Interviewer: The target is a nuclear transport factor 2 family protein from Sphingomonadales: MLKSASQTGAGVKQMAAGISQNAELLRAFAVDFLTCHNPEVARRIMHPGYCLSISGHLLSGREEQYLPATVAQLDLFPGLCVTVHDVILAPDAVAMRFTEHGVSSREGKVSSWGGITLFRIQDGTLRQGWAEEDYYARKLQLRSGKVNTIRAPHPAPWDEVIHLPNSETEEAIRAWLTSPCNLICGVDEISVGGPMLSDLIKVDIFEVSTLFTAGNRGAFHGNILGKYIGGFPEIKDGDQGKDMRIPVAVMADVIDGKVSNVQICADRLGTSRRLSS

The starting design is a 66-residue minibinder: MEEDLDEIIEKLKKLIENAEEENKSGEANEETKEEVKKIFGELFFVIVDLDDEDYQELEKLLKKVL

The two are predicted to dock like this:
């Protein structure tokens, strides 16, 4: 009579399993699916209605668009590996910062490029994704044959603890975003070669697509809006001043009410191609 | 067995050209447009590596039929 349902191991086990299950979903995605080139894992860990927002596009449906596109990339890079460097775990959302690397079967050349992906979790599966990857770096590397000389490190042990959403963390991040030049000043850009964001855009505003927090950390996806100021060598000088939309994915800390340790990945390649169209 | 990416892109270009001819004749075929969308979606992550000129040509063709 001294134990209640709130004190049983079942309640604690379910919370711990949910925490462990969210980290296990990311591991299965990065290792068992993408690194092992096994699309059957995606069928286990992703909702059939899974959709991915990336590079200003939407891949809708796990079987309809996401898997065919992803399998085509895995076929082009038969040795593709994903190395996860950092994660943020909330009860119904997760984010990861990663590097993809491999050898292109078409080009015969090595490439390594970084990214950030956010996932919404529903019913124990990945339901929706927002990702940005530095495909500009991939294209440059495959064209030049210059490889990234810095190998991605082994991931640190993952923090398997889920941290709850935090309104103070969210308020700090949203206040920080009201000065959107913050996104291009003093942040760690996940990019290799070519222009940095500060070379490309005079920032006007940031539009949030999705945002979640986990304790003193947060992740978000959205669009930097502004004017093109130059910086892409492939773009004519006469295109300066054009309206510009740059999709980005971001991970950040909030320490003593201040946003810090900002990691950002921007869709430079898609942006360059949209400017040229 | 992996298909040659260049071969798939050429198939897509030909399919787009057929769809454009159907539009001009007034006999637009939604099945052809859906096939274009499907093939383009399957190539989404691999057309990253195209030269910018080739990508822009493909994108302009797609806009004519979609």
């Amino acid at each position: 009579m001294l134990k209640s349902a709130s004190q049983t191991g079942a309640g604690v086990k379910q919370m711990a399993a949910g925490i462990s299950q969210n980290a296990e979903l990311l591991r299965a995605f990065a290792v068992d699916f993408l690194t092992c080139h096994n699309p059957e894992v995606a069928r286990r860990i992703m909702h059939p209605g899974y959709c991915l927002s990336i590079s200003g596009h939407l891949l809708s449906g796990r079987e309809e668009q996401y898997l065919p596109a992803t399998v085509a990339q895995l076929d082009l890079f038969p040795g593709l590996c994903v190395t996860v460097h950092d994660v943020i775990l909330a009860p119904d959302a997760v984010a990861m910062r990663f590097t993809e690397h491999g050898v292109s079967s078409r080009e015969g050349k090595v490439s390594s490029w970084g990214g950030i992906t956010l996932f919404r979790i529903q019913d124990g599966t990945l339901r929706q994704g927002w990702a940005e990857e530095d495909y500009y770096a991939r294209k440059l590397q495959l064209r030049s044959g210059k490889v990234n000389t810095i190998r991605a490190p082994h991931p640190a042990p993952w923090d398997e603890v889920i941290h709850l959403p935090n309104s103070e963390t969210e308020e700090a991040i949203r206040a920080w975003l009201t000065s959107p030049c913050n996104l291009i000043c003093g942040v760690d850009e996940i990019s290799v070669g070519g222009p940095m964001l500060s070379d490309l855009i005079k920032v006007d505003i940031f539009e949030v697509s999705t945002l979640f927090t986990a304790g003193n950390r947060g992740a978000f996806h959205g669009n930097i809006l502004g004017k093109y100021i130059g910086g892409f060598p492939e773009i004519k000088d006469g295109d300066q001043g054009k309206d510009m939309r740059i999709p980005v994915a971001v991970m950040a800390d909030v320490i003593d009410g201040k946003v810090s340790n900002v990691q950002i990945c921007a869709d430079r390649l898609g942006t360059s191609r949209r400017l040229s169209s | 067995m992996e298909e040659d990416l260049d071969e798939i892109i050429e198939k897509l270009k030909k399919l787009i050209e057929n769809a454009e001819e159907e539009n001009k004749s007034g006999e637009a075929n939604e099945e052809t447009k859906e096939e274009v969308k499907k093939i383009f979606g399957e190539l989404f992550f691999v057309i990253v590596d195209l030269d910018d000129e080739d990508y822009q040509e493909l994108e302009k063709l797609l806009k004519k039929v979609l």

How does it sit?

Designer: Mainly on its second helix. Binder Phe44 and Phe45 lie against target Ile54 and Leu59, Val46 against Ala72 and Leu76, and Val48 against Tyr135. Further along, binder Asp49, Asp51 and Asp52 form salt bridges with target Arg138, Arg143, Lys139 and Arg273. All structures and outcomes here are computed predictions, and real binding may differ.

Interviewer: What happens with the binder swaps Glu2Tyr, Glu42Asp and Asp49Asn?

Designer: The variant ranks lower than the start. Neutral Asn49 still hydrogen-bonds to target Arg138, but the salt bridge is gone. Asp42 trades packing on target Pro68 for a backbone hydrogen bond with Ala69, and Tyr2 finds no lasting contact. The lost charge pair may matter, though the swaps cannot be separated.

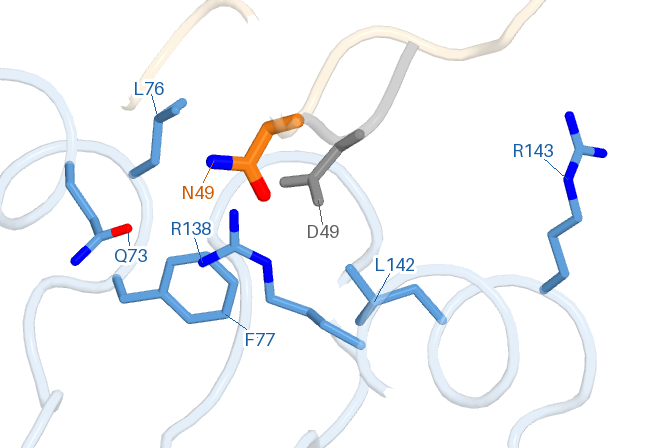
Asp49Asn near target Leu76, Arg138 and Arg143, with the old side chain gray, the new one orange and target residues blue. Only one of the repeated predictions is pictured each time, with dashes for its possible hydrogen bonds; the text follows the consensus of the predictions, so the two can differ.

Interviewer: And Glu2Asn with Leu5Gln?

Designer: They rank about level with the start. Asn2 picks up contact with target Arg106, while Gln5 leaves it and only grazes Ala72, Asp75 and Leu76. This end of the binder seems tolerant.

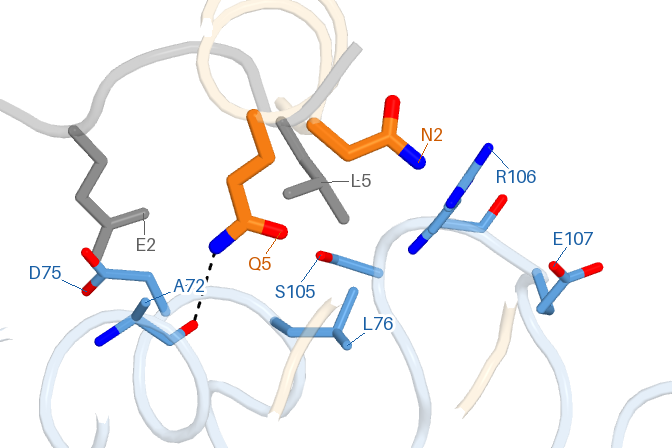
Glu2Asn and Leu5Gln near target Leu76 and Arg106, with the old binder laid onto the new pose.

Interviewer: What about Leu50Ile and Tyr55Leu?

Designer: The score is essentially unchanged. Binder position 50 hydrogen-bonds to target Arg273 through its backbone, which isoleucine does too, and Leu55 rests on that arginine as the tyrosine does.

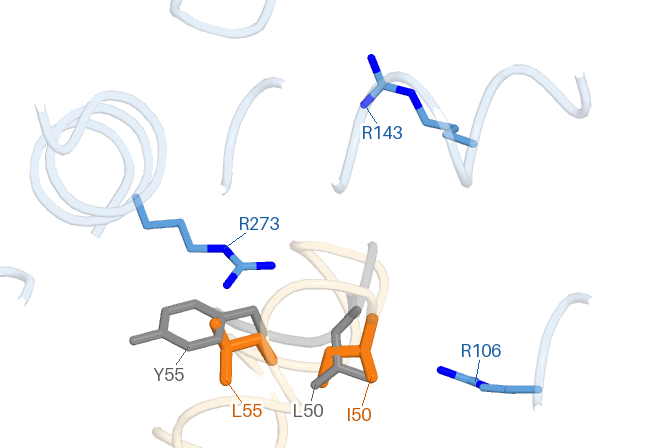
Leu50Ile and Tyr55Leu with target Arg106, Arg143 and Arg273.

Interviewer: How do Gly41Arg and Phe45Ile fare?

Designer: They are expected to reduce affinity sharply. Arg41 reaches target Gln65. Ile45 keeps target Ala69 and Gln73 and adds Tyr135, but loses Ile54, Leu59 and Thr70. A shorter, branched side chain probably cannot span the patch that the ring covers, although Arg41 could contribute.

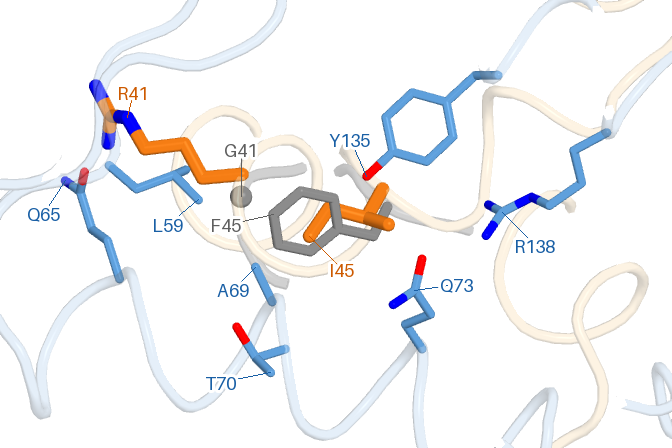
Phe45Ile and Gly41Arg among target Leu59, Gln65, Ala69, Thr70 and Tyr135.

Interviewer: Suppose we take Asp6Tyr, Asp49Tyr and Leu50Asp.

Designer: That variant is far inferior by the score. With no reliable pose, there are no new contacts to read. It removes the acids that pair with target Arg106 and Arg138 and puts a charge in place of a leucine, but which swap matters is unclear.

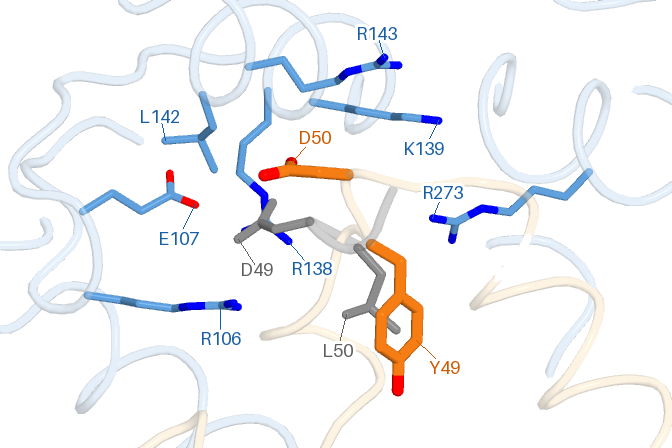
Asp49Tyr and Leu50Asp with target Arg106, Arg138, Leu142 and Arg273.

Interviewer: What do Phe44Tyr and Asp51Phe do?

Designer: They rank much lower. Tyr44 hydrogen-bonds to target Ser55 and keeps His57, but loses Ile54 and Leu59. Phe51 touches target Arg143 without the aspartate's salt bridge. Giving up either the hydrophobic packing or the charge pair could explain it.

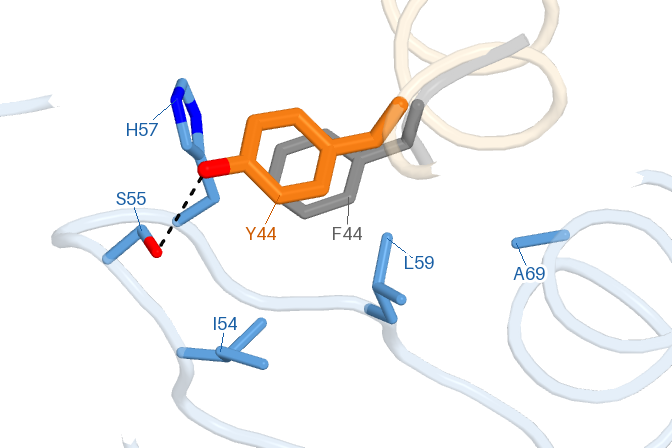
Phe44Tyr beside target Ile54, Ser55, His57 and Leu59.

Interviewer: And Asp52Leu with Tyr55Phe?

Designer: Affinity is expected to fall. Phe55 stays against target Arg273. Leu52 touches target Arg273 and Ser276, but cannot form the salt bridges to Lys139 and Arg273. That suggests an acid suits this spot, even with the like-charged target Glu234 nearby.

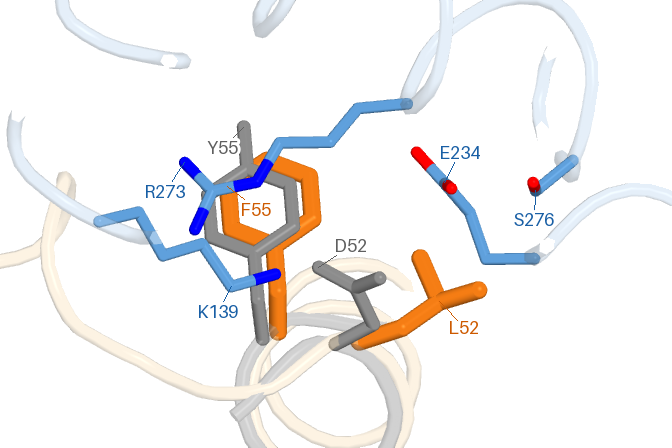
Asp52Leu and Tyr55Phe near target Lys139, Glu234, Arg273 and Ser276.

Interviewer: How about Phe44Ser, Phe45Asp and Asp49Glu?

Designer: The variant ranks far lower, and its placement is uncertain. Glu49 keeps the charge, but both rings that cover target Ile54 and Leu59 become small polar groups. That plausibly strips out the hydrophobic center of the interface.

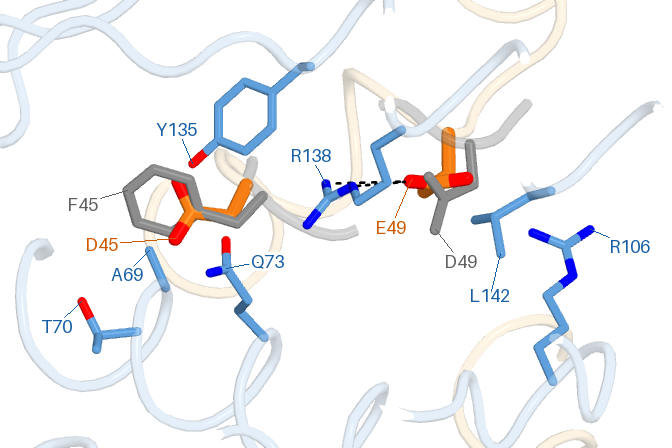
Phe45Asp and Asp49Glu with target Ala69, Thr70, Gln73 and Arg138.

Interviewer: And Phe44Met, Phe45Asn and Leu50Met?

Designer: By the score, this is also far inferior. No dependable pose emerges. Methionine is hydrophobic but lacks a flat ring, and asparagine is short and polar, so lost packing on target Ile54 and Leu59 is a reasonable guess. The best design so far is still the start.

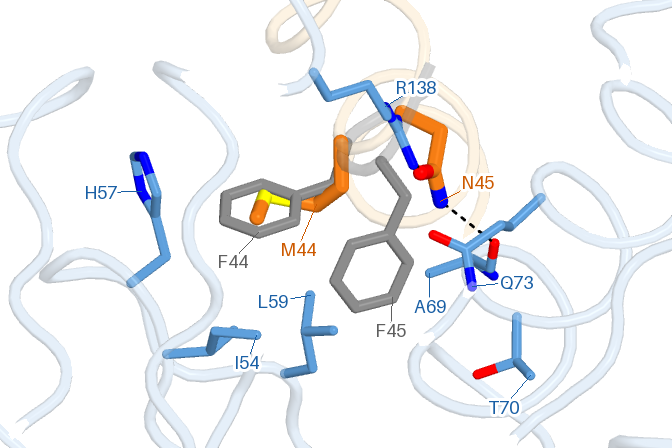
Phe45Asn and Phe44Met with target Ile54, His57, Leu59 and Ala69.

Interviewer: What comes of Glu42Gln and Val48Ile?

Designer: This variant ranks higher and becomes the best design so far. Gln42 stays on target Pro68 and adds a hydrogen bond to the backbone of Glu64, which an amide can donate and a charged carboxylate cannot. Ile48 keeps target Tyr135 and its backbone bond to Arg273, but loses Arg138 and Leu269. The new hydrogen bond is an appealing explanation, though neither swap appears alone.

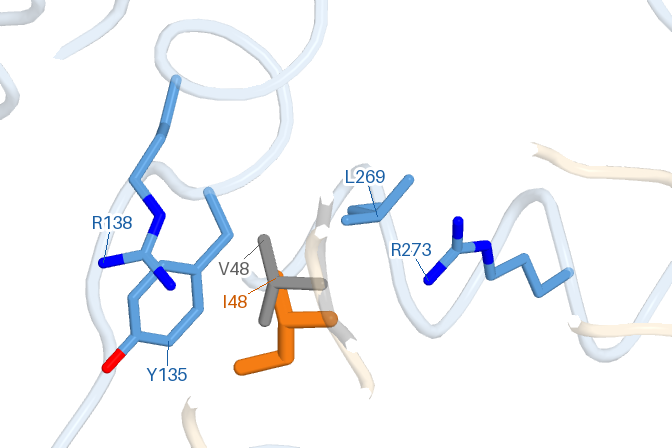
Val48Ile among target Tyr135, Arg138, Leu269 and Arg273.

Interviewer: On that design, what about Asp4Ile and Val46Leu?

Designer: The ranking hardly moves, so neither is kept. Binder position 4 has no stable contact either way, and Leu46 meets the same target residues as valine, Ala72 and Leu76.

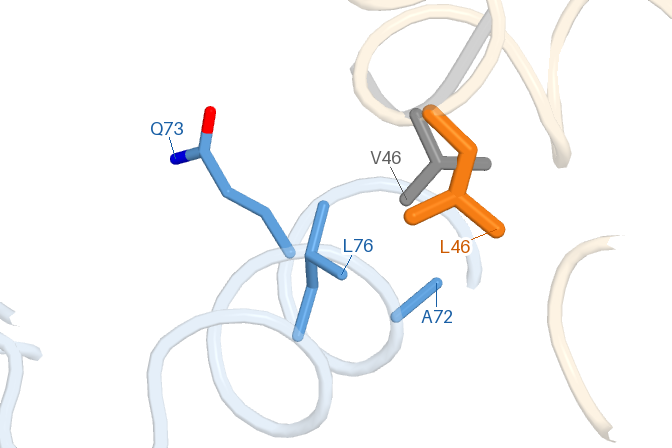
Val46Leu beside target Ala72, Gln73 and Leu76.

Interviewer: What about Gly41Arg, Asp49Tyr and Glu59Asp together?

Designer: They are expected to enhance affinity, and all are carried forward. Tyr49 gives up the salt bridge with target Arg138, but lies against Leu76, Phe77, Ser104, Arg106 and Leu142 and hydrogen-bonds to Ser104. A ring with a polar tip seems well suited to that partly hydrophobic pocket. Arg41 settles against target Leu59 and Gln65, which glycine only brushes. Binder position 59 remains a marginal contact.

Both Arg41 and Tyr49 appear earlier in much lower-ranking variants, so their companion swaps, or the different background, probably account for those results.

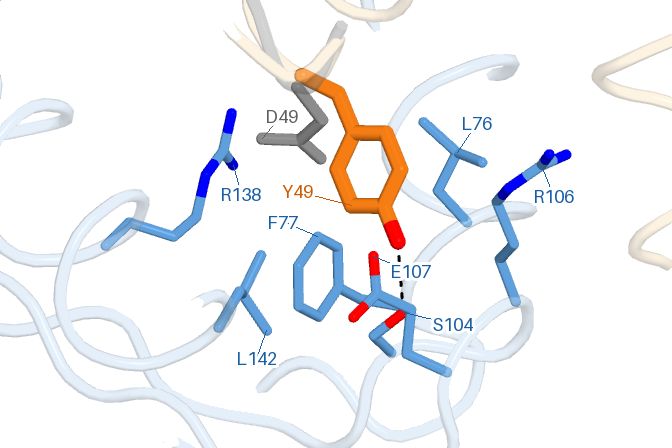
Asp49Tyr among target Leu76, Phe77, Ser104, Arg106, Arg138 and Leu142.

Interviewer: How do Phe44Ser, Ile48Met and Asp52Tyr compare with that design?

Designer: They rank far below it. The model cannot place this binder with confidence. The swaps remove the ring on target Ile54 and Leu59, alter the side chain on Tyr135, and take away the acid facing Lys139, Arg143 and Arg273. Any of these could contribute.

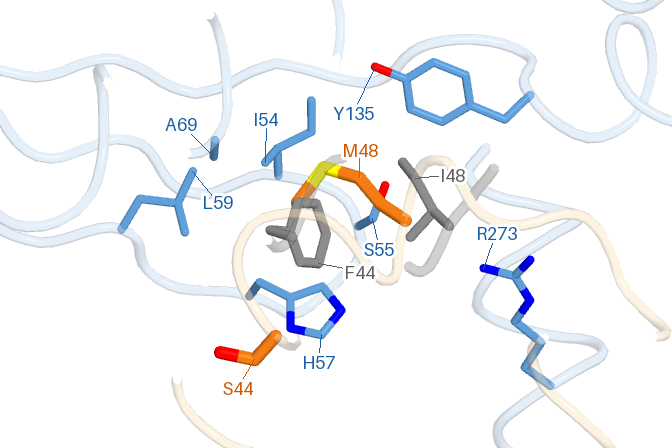
Ile48Met and Phe44Ser with target Ile54, His57, Leu59 and Tyr135.

Interviewer: And Phe40His with Tyr55Leu?

Designer: A large drop in affinity is predicted, again without a trustworthy pose. In the best design so far, Phe40 rests on target His57 and Tyr55 on Arg273. Leu55 is tolerated in an earlier variant, which casts suspicion on the more polar His40, but the background differs.

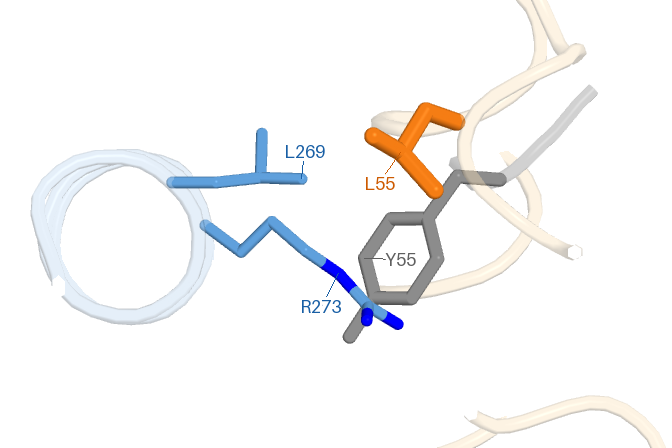
Tyr55Leu with target Leu269 and Arg273.

Interviewer: What happens with Lys38Leu and Val46Leu?

Designer: The variant is superior by the score and becomes the best design so far. Leu38 packs against target Gln65, and Leu46 against Ala72 and Leu76, where the old side chains only skim the surface in the preceding best design. Closer nonpolar packing may be the reason. Since Val46Leu with Asp4Ile leaves the ranking level, the gain could come from Leu38 or depend on the changed surroundings.

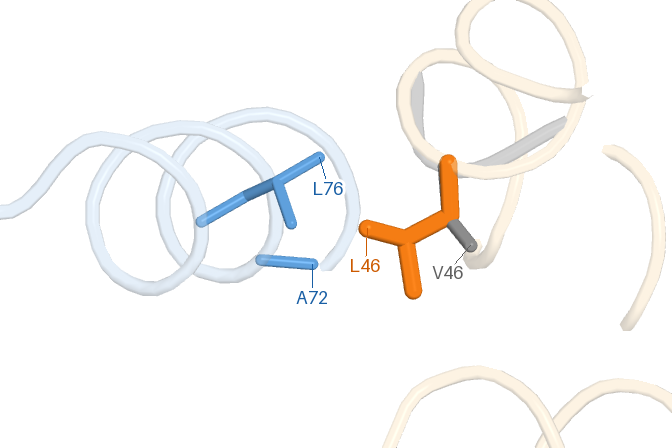
Val46Leu against target Ala72 and Leu76.

Interviewer: From there, what about Glu2Asp and Tyr49Asp?

Designer: That ranks lower. Asp49 restores the salt bridge with target Arg138, but abandons the pocket around Leu76, Phe77 and Leu142 and the hydrogen bond to Ser104. Binder position 2 has no persistent contact before or after, so losing the tyrosine is the likelier cause.

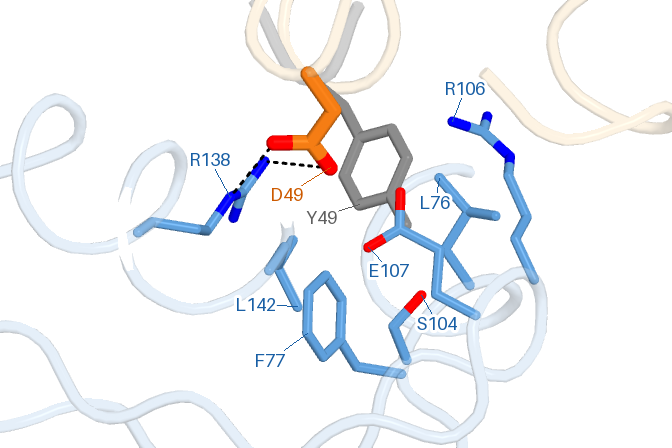
Tyr49Asp near target Leu76, Phe77, Ser104, Arg138 and Leu142.

Interviewer: And Lys37Arg with Tyr49Asp?

Designer: This pair is expected to reduce affinity too. Neither lysine nor arginine at binder position 37 holds a contact. Asp49 pairs with target Arg138 and makes a backbone hydrogen bond to Arg143, yet leaves the pocket unfilled. Seeing the drop with different partner swaps strengthens the inference that filling the pocket outweighs the salt bridge.

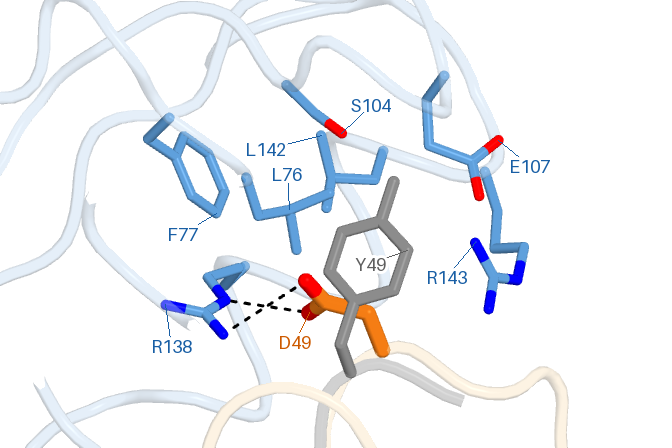
Tyr49Asp with target Phe77, Ser104, Arg138, Leu142 and Arg143.

Interviewer: Which design is best overall?

Designer: The one carrying Lys38Leu, Gly41Arg, Glu42Gln, Val46Leu, Val48Ile, Asp49Tyr and Glu59Asp. It ranks far higher than the start, and its interface is predicted with confidence. Its sequence is: MEEDLDEIIEKLKKLIENAEEENKSGEANEETKEEVKLIFRQLFFLIIYLDDEDYQELDKLLKKVL

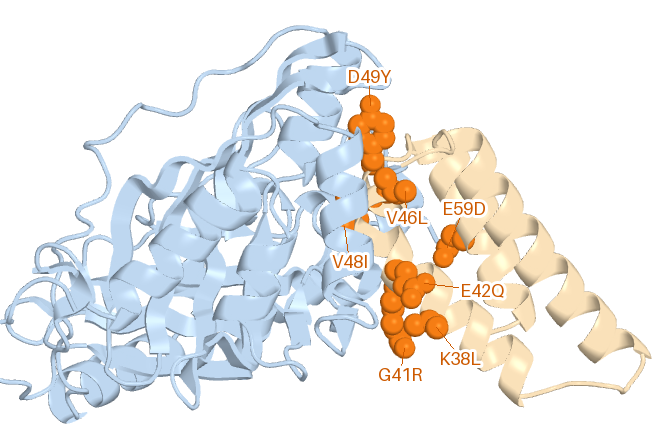
The whole final complex, with the target pale blue, the binder pale orange and side chains that differ from the start as orange spheres.

Interviewer: So what does this target want from a binder?

Designer: The predictions favor a helix with phenylalanines at binder positions 44 and 45, covering target Ile54 and Leu59, and probably another at 40 against His57. They favor tyrosine at 49, filling the pocket by target Leu76, Phe77 and Leu142 and hydrogen-bonding to Ser104. Aliphatic side chains at 46 and 48 suit target Leu76 and Tyr135, and an acid at 52 suits Lys139 and Arg273.

With less certainty, because they arrive alongside other swaps, the predictions favor leucine at 38 and arginine at 41 against target Gln65, and glutamine at 42 bonding to the backbone of Glu64.

Avoid making binder positions 44 and 45 smaller or more polar, and be wary of replacing the acids at 51 and 52 with bulky neutral groups, since every variant that does either ranks lower. At 49, the predictions argue against giving up a filled pocket just to regain a salt bridge.